Designing a minibinder against a GyrI-like protein

Methionine, with its flexible, oily side chain, recurs throughout the binding site on this target, a GyrI-like domain-containing protein from Entomomonas. The binder is a helical minibinder of 64 residues. Every structure here is computed, and every outcome rests on a prediction about the interface, not a measurement.

Target: MSFQFTVVELPEIQVAGITVDTDMEKAMIDCPALWHTFAPRICSELADCVEISKTGDSYGISKMIDENRFTYWAAVQITQINTLPADFKTMTIPAGLYVKAQVPNLDMLGEALTAMYMQWPQSQTEYQLDMQGVSLERYEHNWQPNDPLEIFAAVIKQS

Starting binder: SEEEELKRNEKEIKKLIKEVKELVKDYPELKQQAMIIISKFREPKQLKRFKSFAKQAKEEVEKQ

Predicted starting complex, target first:
Amino acid sequence: MSFQFTVVELPEIQVAGITVDTDMEKAMIDCPALWHTFAPRICSELADCVEISKTGDSYGISKMIDENRFTYWAAVQITQINTLPADFKTMTIPAGLYVKAQVPNLDMLGEALTAMYMQWPQSQTEYQLDMQGVSLERYEHNWQPNDPLEIFAAVIKQS
Amino acid sequence: SEEEELKRNEKEIKKLIKEVKELVKDYPELKQQAMIIISKFREPKQLKRFKSFAKQAKEEVEKQ
């Protein structure tokens, strides 16, 4: 395994952004398209309506709807909502336990996710993935495709 | 051209996704994991590599 996996406890993280409900057939198109729509609107619309966190971290968030579909979020971490523009939504990333990995760049993201979801659970016995929990991508402010990013998946401690 | 390459890639991606769906159809957790993973790919070659890995992962599950 070429990636380091660490279980961490995250606090609640409040975010604002836009969403799409998607599936295996459409997600490769829908998710990047959502970011293309969202990213320019952060400064032009959202920044006047909420207080964006000082770090300016952005999140890609995946949450299962059912066996075949998930909601995907393109969002930015916020500290306060004053108003909310039409079609923007908020959520709170739940506090709790997550497995985390650093990913060196966008080209390695698929391999890192494959390792996190399909290899890491079998390499240890303390935790299992919580597929009803959220899956996160965390991007630093001004992130570019060759920059590192972090991925997180919700976990449950095995009894 | 870039447009022609995108059309070929789109057709190949659709084919590969259909093959992955068939591969994992009877394993709900594997299907959900594949869905999240696939959403992050951009090119057919990434999906081809994942399909090969998913086949191996399925075979490991079936051995148990």

Each variant carries one or more swaps in the binder and is compared with the template, the best design so far. The starting binder is the first template.

1. Q: Binder F50, in helix 3, rests against target M118. What does F50->M do?

A: Predicted binding is greatly reduced. The methionine only grazes target T114 and M118, which suggests that a flexible chain cannot replace the broad ring here.

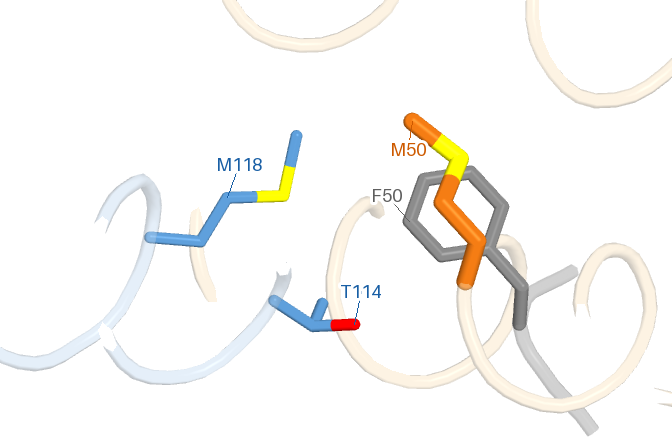
F50->M is shown near target T114 and M118, with the old side chain gray, the new one orange and target residues blue, as in all close-ups. The close-ups each come from a single predicted structure, whose polar contacts are dashed; the text follows the consensus of the predictions, so the two can differ.

2. Q: Binder I13 contacts target M28, binder Q33 meets target Y117 and M131, and binder I38 lies against target M24 and M28. What follows from I13->E + Q33->A + I38->Q?

A: The modelled interaction gets much weaker, and no reliable binding arrangement emerges. Polar groups probably suit the target's methionines less well than isoleucines do, but no single swap can be blamed.

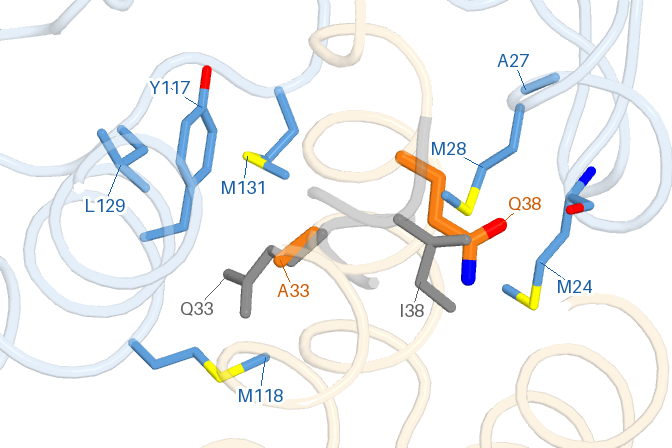
I38->Q and Q33->A are shown with target M24, M28, Y117 and M131.

3. Q: Binder F41, in the loop after helix 2, touches target M28 and G110. How does F41->P fare?

A: Predicted binding is sharply reduced, leaving the binder's placement uncertain. Proline removes the aromatic ring and restricts the backbone, and either change could matter.

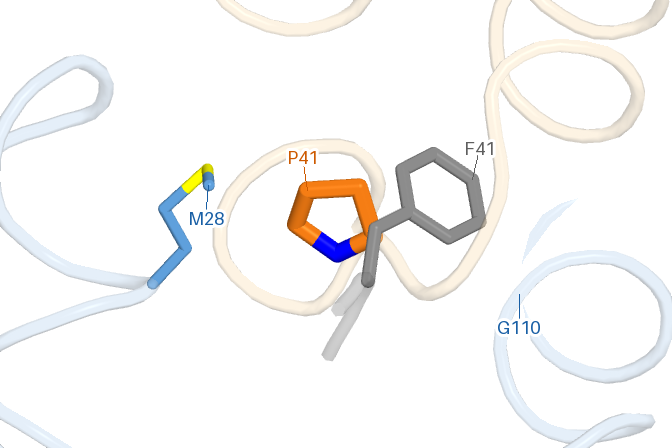
F41->P is shown with target M28 and G110.

4. Q: Binder I17 sits against target M24 and E25, binder I38 against target M24 and M28, and binder R42 against target P32. What comes of I17->M + I38->Y + R42->M?

A: The modelled interaction gets far weaker, with no trustworthy complex to inspect. Tyrosine might crowd the space beside the target's methionines, though its effect cannot be separated from the other swaps.

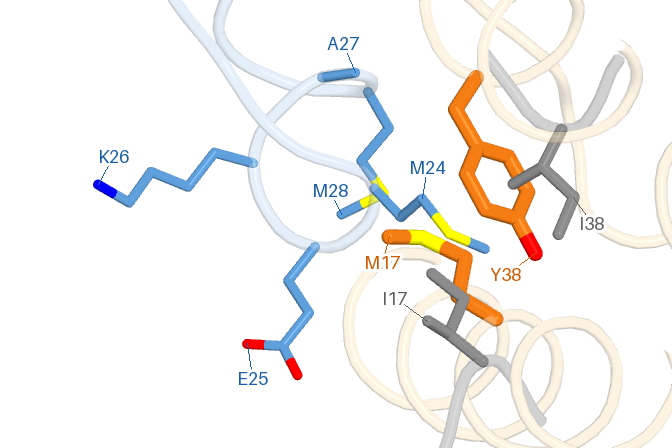
I17->M and I38->Y are shown with target M24, E25 and M28.

5. Q: Binder R49, in helix 3, forms a salt bridge with target E111. What happens with R49->Y?

A: Predicted binding is essentially unchanged, so the template stays. The tyrosine lies against target E111 and T114, and this packing may offset the lost charge pair.

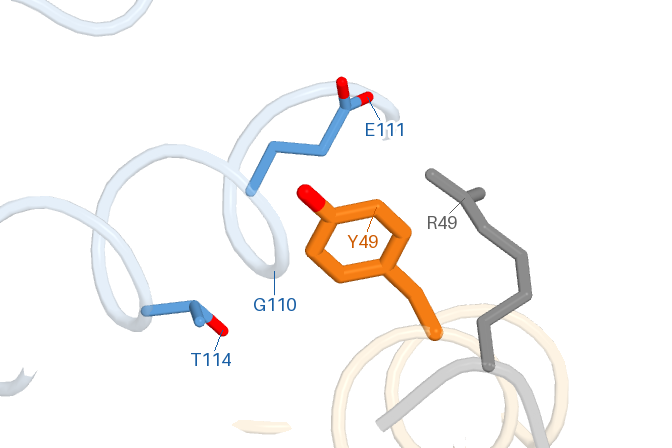
R49->Y is shown with target E111 and T114.

6. Q: Binder I36 nestles among target M64, Y117 and S135, while binder P28 and Q46 just brush target E67 and D107, respectively. What does P28->H + I36->L + Q46->H do?

A: Predicted binding is heavily reduced, and the model finds no dependable fit. Leucine branches differently from isoleucine and may suit that recess poorly, but either histidine could also be responsible.

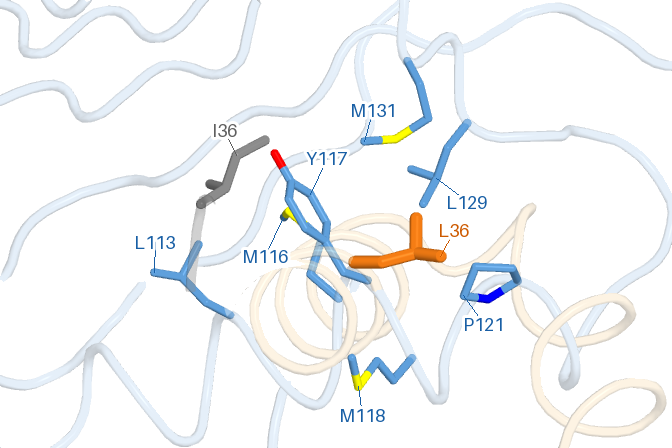
I36->L is shown near target L113, Y117 and M131, with the two designs superimposed.

7. Q: Binder F41 reaches target M28 and G110 in the template. What is the effect of F41->E?

A: The modelled interaction gets much weaker. Glutamate still touches target G110 but loses M28, and binder Q33 slips off target Y117. A negative charge is probably a poor substitute for a ring beside methionine.

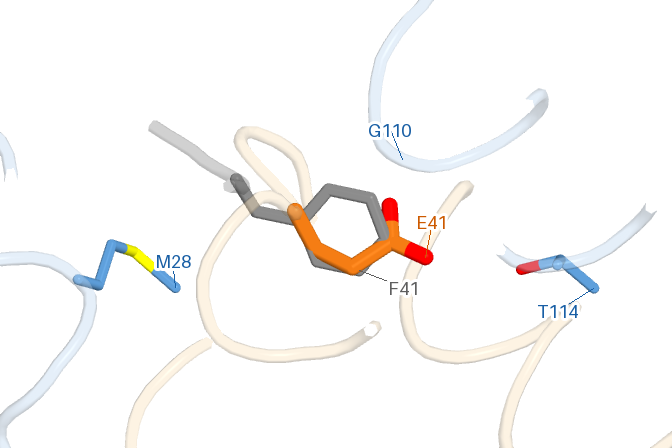
F41->E is shown with target M28, G110 and T114.

8. Q: What about F41->N, at the same position against target M28 and G110?

A: Predicted binding is reduced, though less severely. Asparagine also keeps only target G110, while binder R42 now touches target M28 and hydrogen-bonds to its backbone, perhaps compensating in part. All three replacements point to a preference for a large nonpolar side chain here.

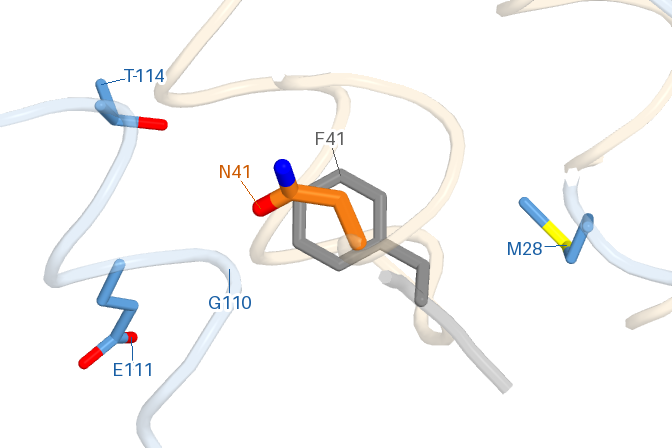
F41->N is shown with target M28, G110, E111 and T114.

9. Q: Binder M35, in helix 2, is surrounded by target D23, M24, M64, N68, R69 and F70. How does M35->Q turn out?

A: A large reduction in predicted binding follows. Glutamine keeps target M24 and N68 and hydrogen-bonds to the backbone of target E67 and N68, but loses the rest of the pocket. Contacts along binder helix 3 also shift. The hydrogen bonds apparently cannot replace methionine's nonpolar fit.

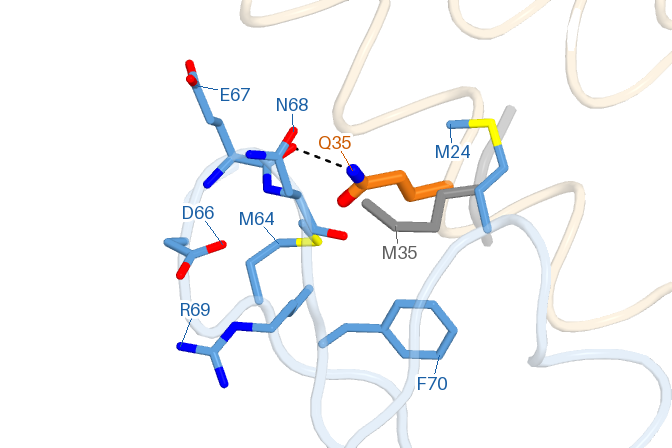
M35->Q is shown with target M24, M64, E67, N68 and F70.

10. Q: Binder R42, in the loop, leans on target P32. What does R42->W bring?

A: The modelled interaction gets far weaker, and the binder has no convincing placement. The rigid indole may be too bulky, or the positive charge may be missed; there are no reliable contacts to settle it.

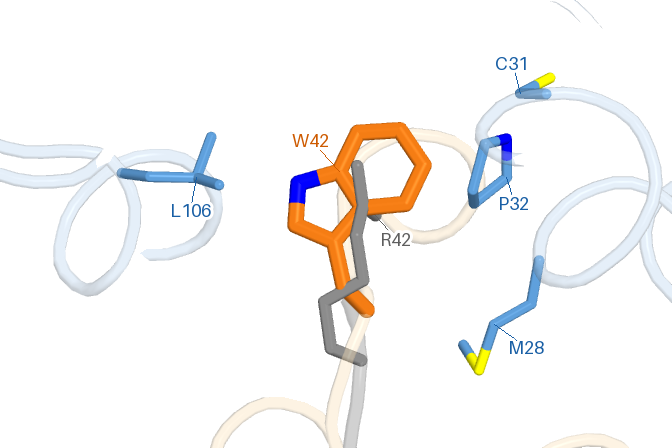
R42->W is shown with target M28, C31, P32 and L106.

11. Q: Binder E60, late in helix 3, has no lasting contact with the target. What happens with E60->Y?

A: Predicted binding is improved, and this variant becomes the template. Tyrosine settles against target M118, which binder F50 now leaves. Binder E29 also reaches target M131, and binder Q32 hydrogen-bonds to the backbone of target D66. Aromatic rings pair well with methionine, a likely source of the gain.

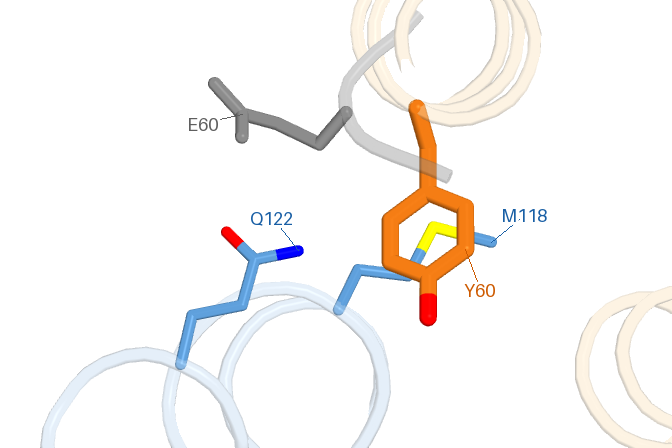
E60->Y is shown with target M118 and Q122, with the two designs superimposed.

12. Q: Binder Q33 contacts target Y117 and M131, binder E43 touches target M28, and binder A57 meets target M118. What results from Q33->K + E43->N + A57->L?

A: The modelled interaction gets stronger, and all three swaps enter the template. Lysine keeps glutamine's contacts and adds a hydrogen bond to the backbone of target Y117. Leucine offers target M118 a larger nonpolar partner, while asparagine only skims target D107. Binder R42 also gains a salt bridge with target E137. Any of these could help, so the credit stays with the set.

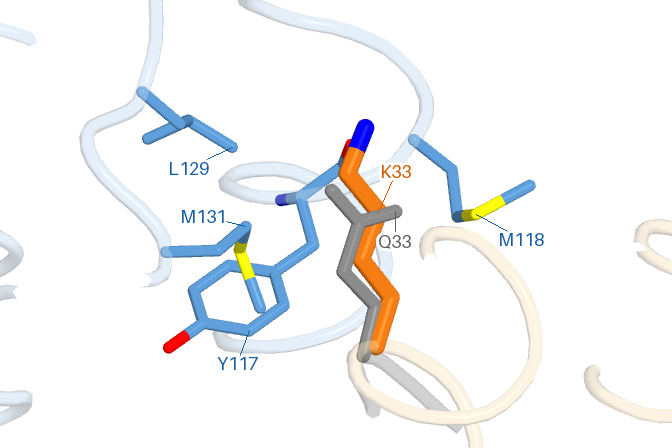
Q33->K is shown with target Y117, M118, L129 and M131.

13. Q: Binder K40, at the end of helix 2, lies against target L109 and L113, hydrogen-bonds to target S62 and forms a salt bridge with target E137. What does K40->G do?

A: Predicted binding is improved, and the glycine is carried forward. The lysine's contacts give way to a backbone-to-backbone hydrogen bond with target G110, and binder I36 regains target L113 and S135. Removing the side chain may let the backbones approach, and binder R42 already supplies a partner for target E137.

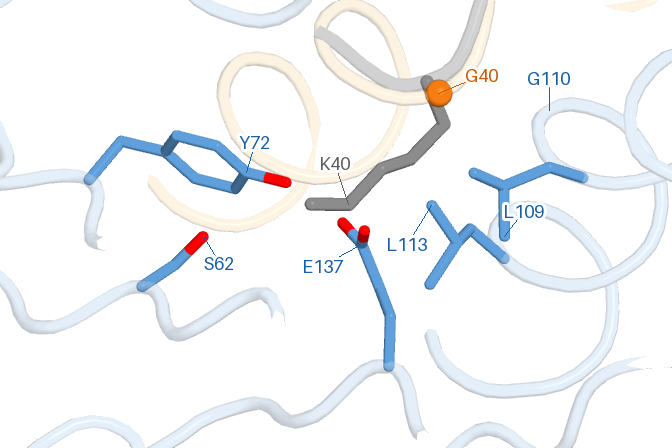
K40->G is shown with target S62, L109, G110, L113 and E137.

14. Q: Binder K18 grazes target E25. Binder Q32 touches target M64 and E67 and hydrogen-bonds to the backbone of target D66, while binder Q46 bonds to the backbone of target D107. How does K18->R + Q32->E + Q46->E compare?

A: The modelled interaction stays about level, and the swaps are not kept. Both hydrogen bonds disappear. Binder R18 remains marginal, binder E32 contacts target M64 and M131, and binder E46 sits near the like charge of target D107. A new salt bridge from binder K45 to target D107 may balance these costs.

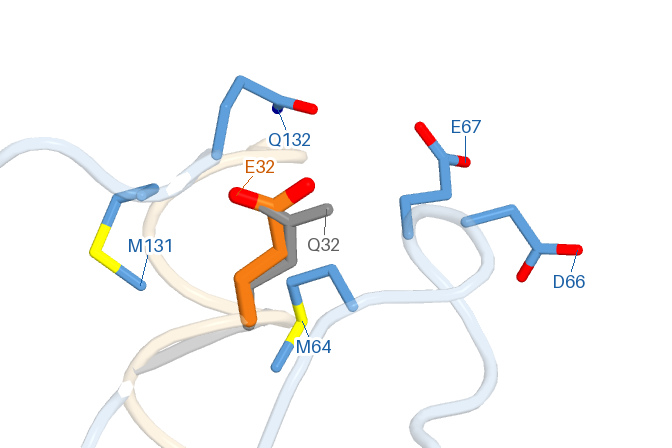
Q32->E is shown with target M64, D66, E67 and M131.

15. Q: Binder K18, in helix 1, has only that glancing contact with target E25. What about K18->H?

A: Predicted binding is unchanged, or nearly so, and the template stands. Histidine makes no persistent target contact, which fits a position at the fringe of the interface.

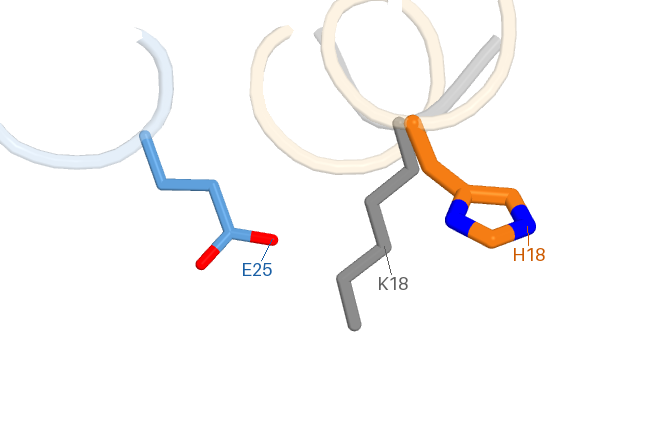
K18->H is shown with target E25.

16. Q: Binder I37, in helix 2, lies against target L113, T114, Y117 and M118. What follows from I37->M?

A: The modelled interaction barely changes, so isoleucine stays. Methionine keeps these contacts except target L113, suggesting that this patch accepts more than one nonpolar shape.

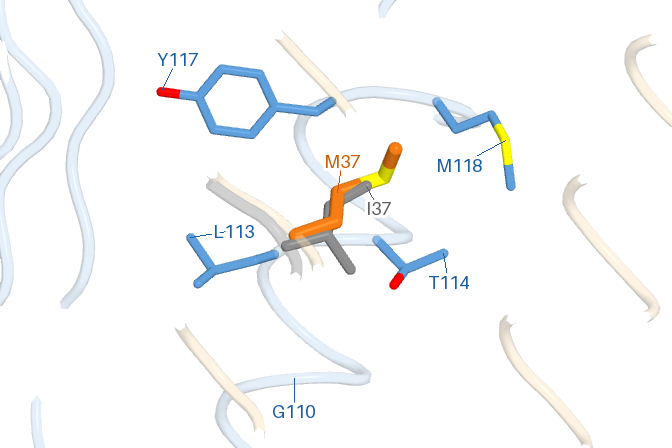
I37->M is shown with target L113, T114, Y117 and M118.

17. Q: Binder A34, in helix 2, lightly touches target M24. What is the effect of A34->F?

A: Predicted binding is reduced. The ring reaches target M118, but the hydrogen bonds from binder Q46 to target D107 and from binder Q56 to target Q119 are lost. The added bulk may nudge the binder out of its best fit.

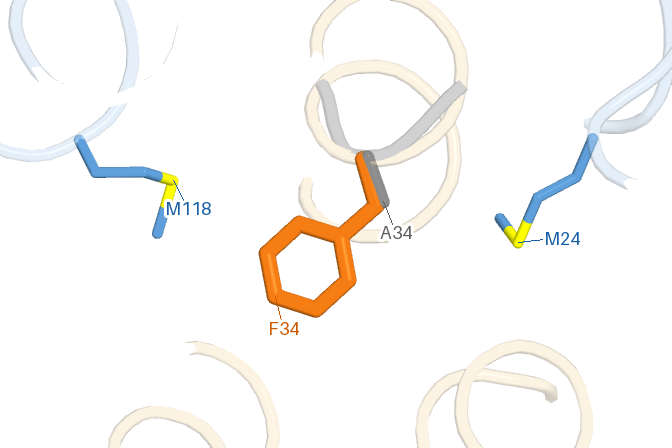
A34->F is shown with target M24 and M118.

18. Q: Binder I38 now rests against target M24 alone. How does I38->V fare?

A: Predicted binding remains much the same, and the template is retained. Valine still meets target M24, as binder V20 now does too, so a slightly smaller branched side chain seems sufficient.

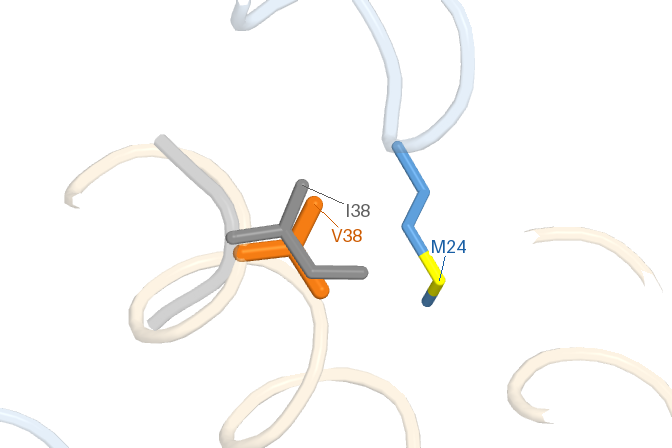
I38->V is shown with target M24.

19. Q: Binder K31 forms a salt bridge with target E67 and a hydrogen bond to target N68. What does K31->H do?

A: The modelled interaction holds roughly steady, and the swap is not adopted. Histidine loses both bonds and lies against target M24 instead, while binder M35 regains target M64. The extra packing may make up for the polar contacts.

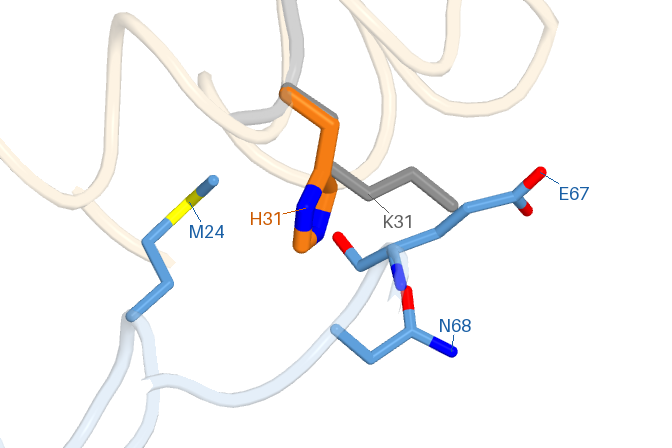
K31->H is shown with target M24, E67 and N68.

The best design overall is variant 13, which differs from the start by Q33->K + K40->G + E43->N + A57->L + E60->Y. Its predicted binding is greatly improved over the starting binder's, and its interface is modelled with confidence.

Final binder: SEEEELKRNEKEIKKLIKEVKELVKDYPELKQKAMIIISGFRNPKQLKRFKSFAKQLKEYVEKQ

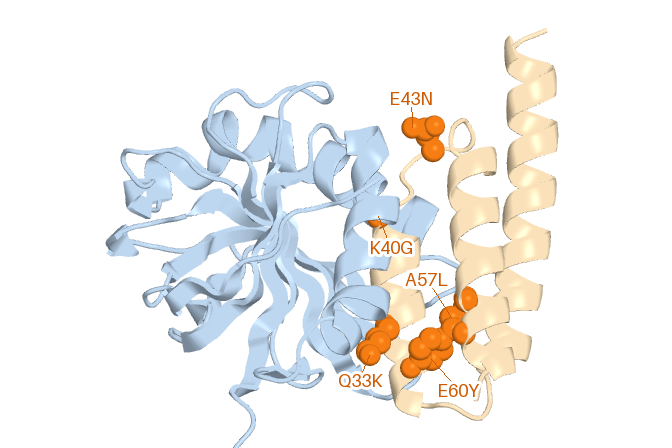
The whole final complex is shown with the target pale blue, the binder pale orange and the side chains that differ from the start as orange spheres.

For this target, the predictions favor nonpolar packing centred on binder helix 2. Position 35 wants methionine in the pocket by target M24 and F70, and isoleucine at 36 sits against target M64, L113 and Y117. Position 37 accepts isoleucine or methionine, and 38 isoleucine or valine. Target M118 is best covered from binder helix 3, by tyrosine at 60 alongside F53 and L57, though the leucine, like binder K33 and N43, is supported only as part of a set.

Near the binder's loop, the predictions favor glycine at 40, whose backbone bonds to target G110, with phenylalanine at 41 and arginine at 42 beside it. Binder positions 18, 31 and 49 look more forgiving, and the salt bridges at the latter two can be traded for packing. The changes to avoid, by these predictions, are glutamine at 35, proline or polar side chains at 41, tryptophan at 42, methionine at 50 and a bulky ring at 34.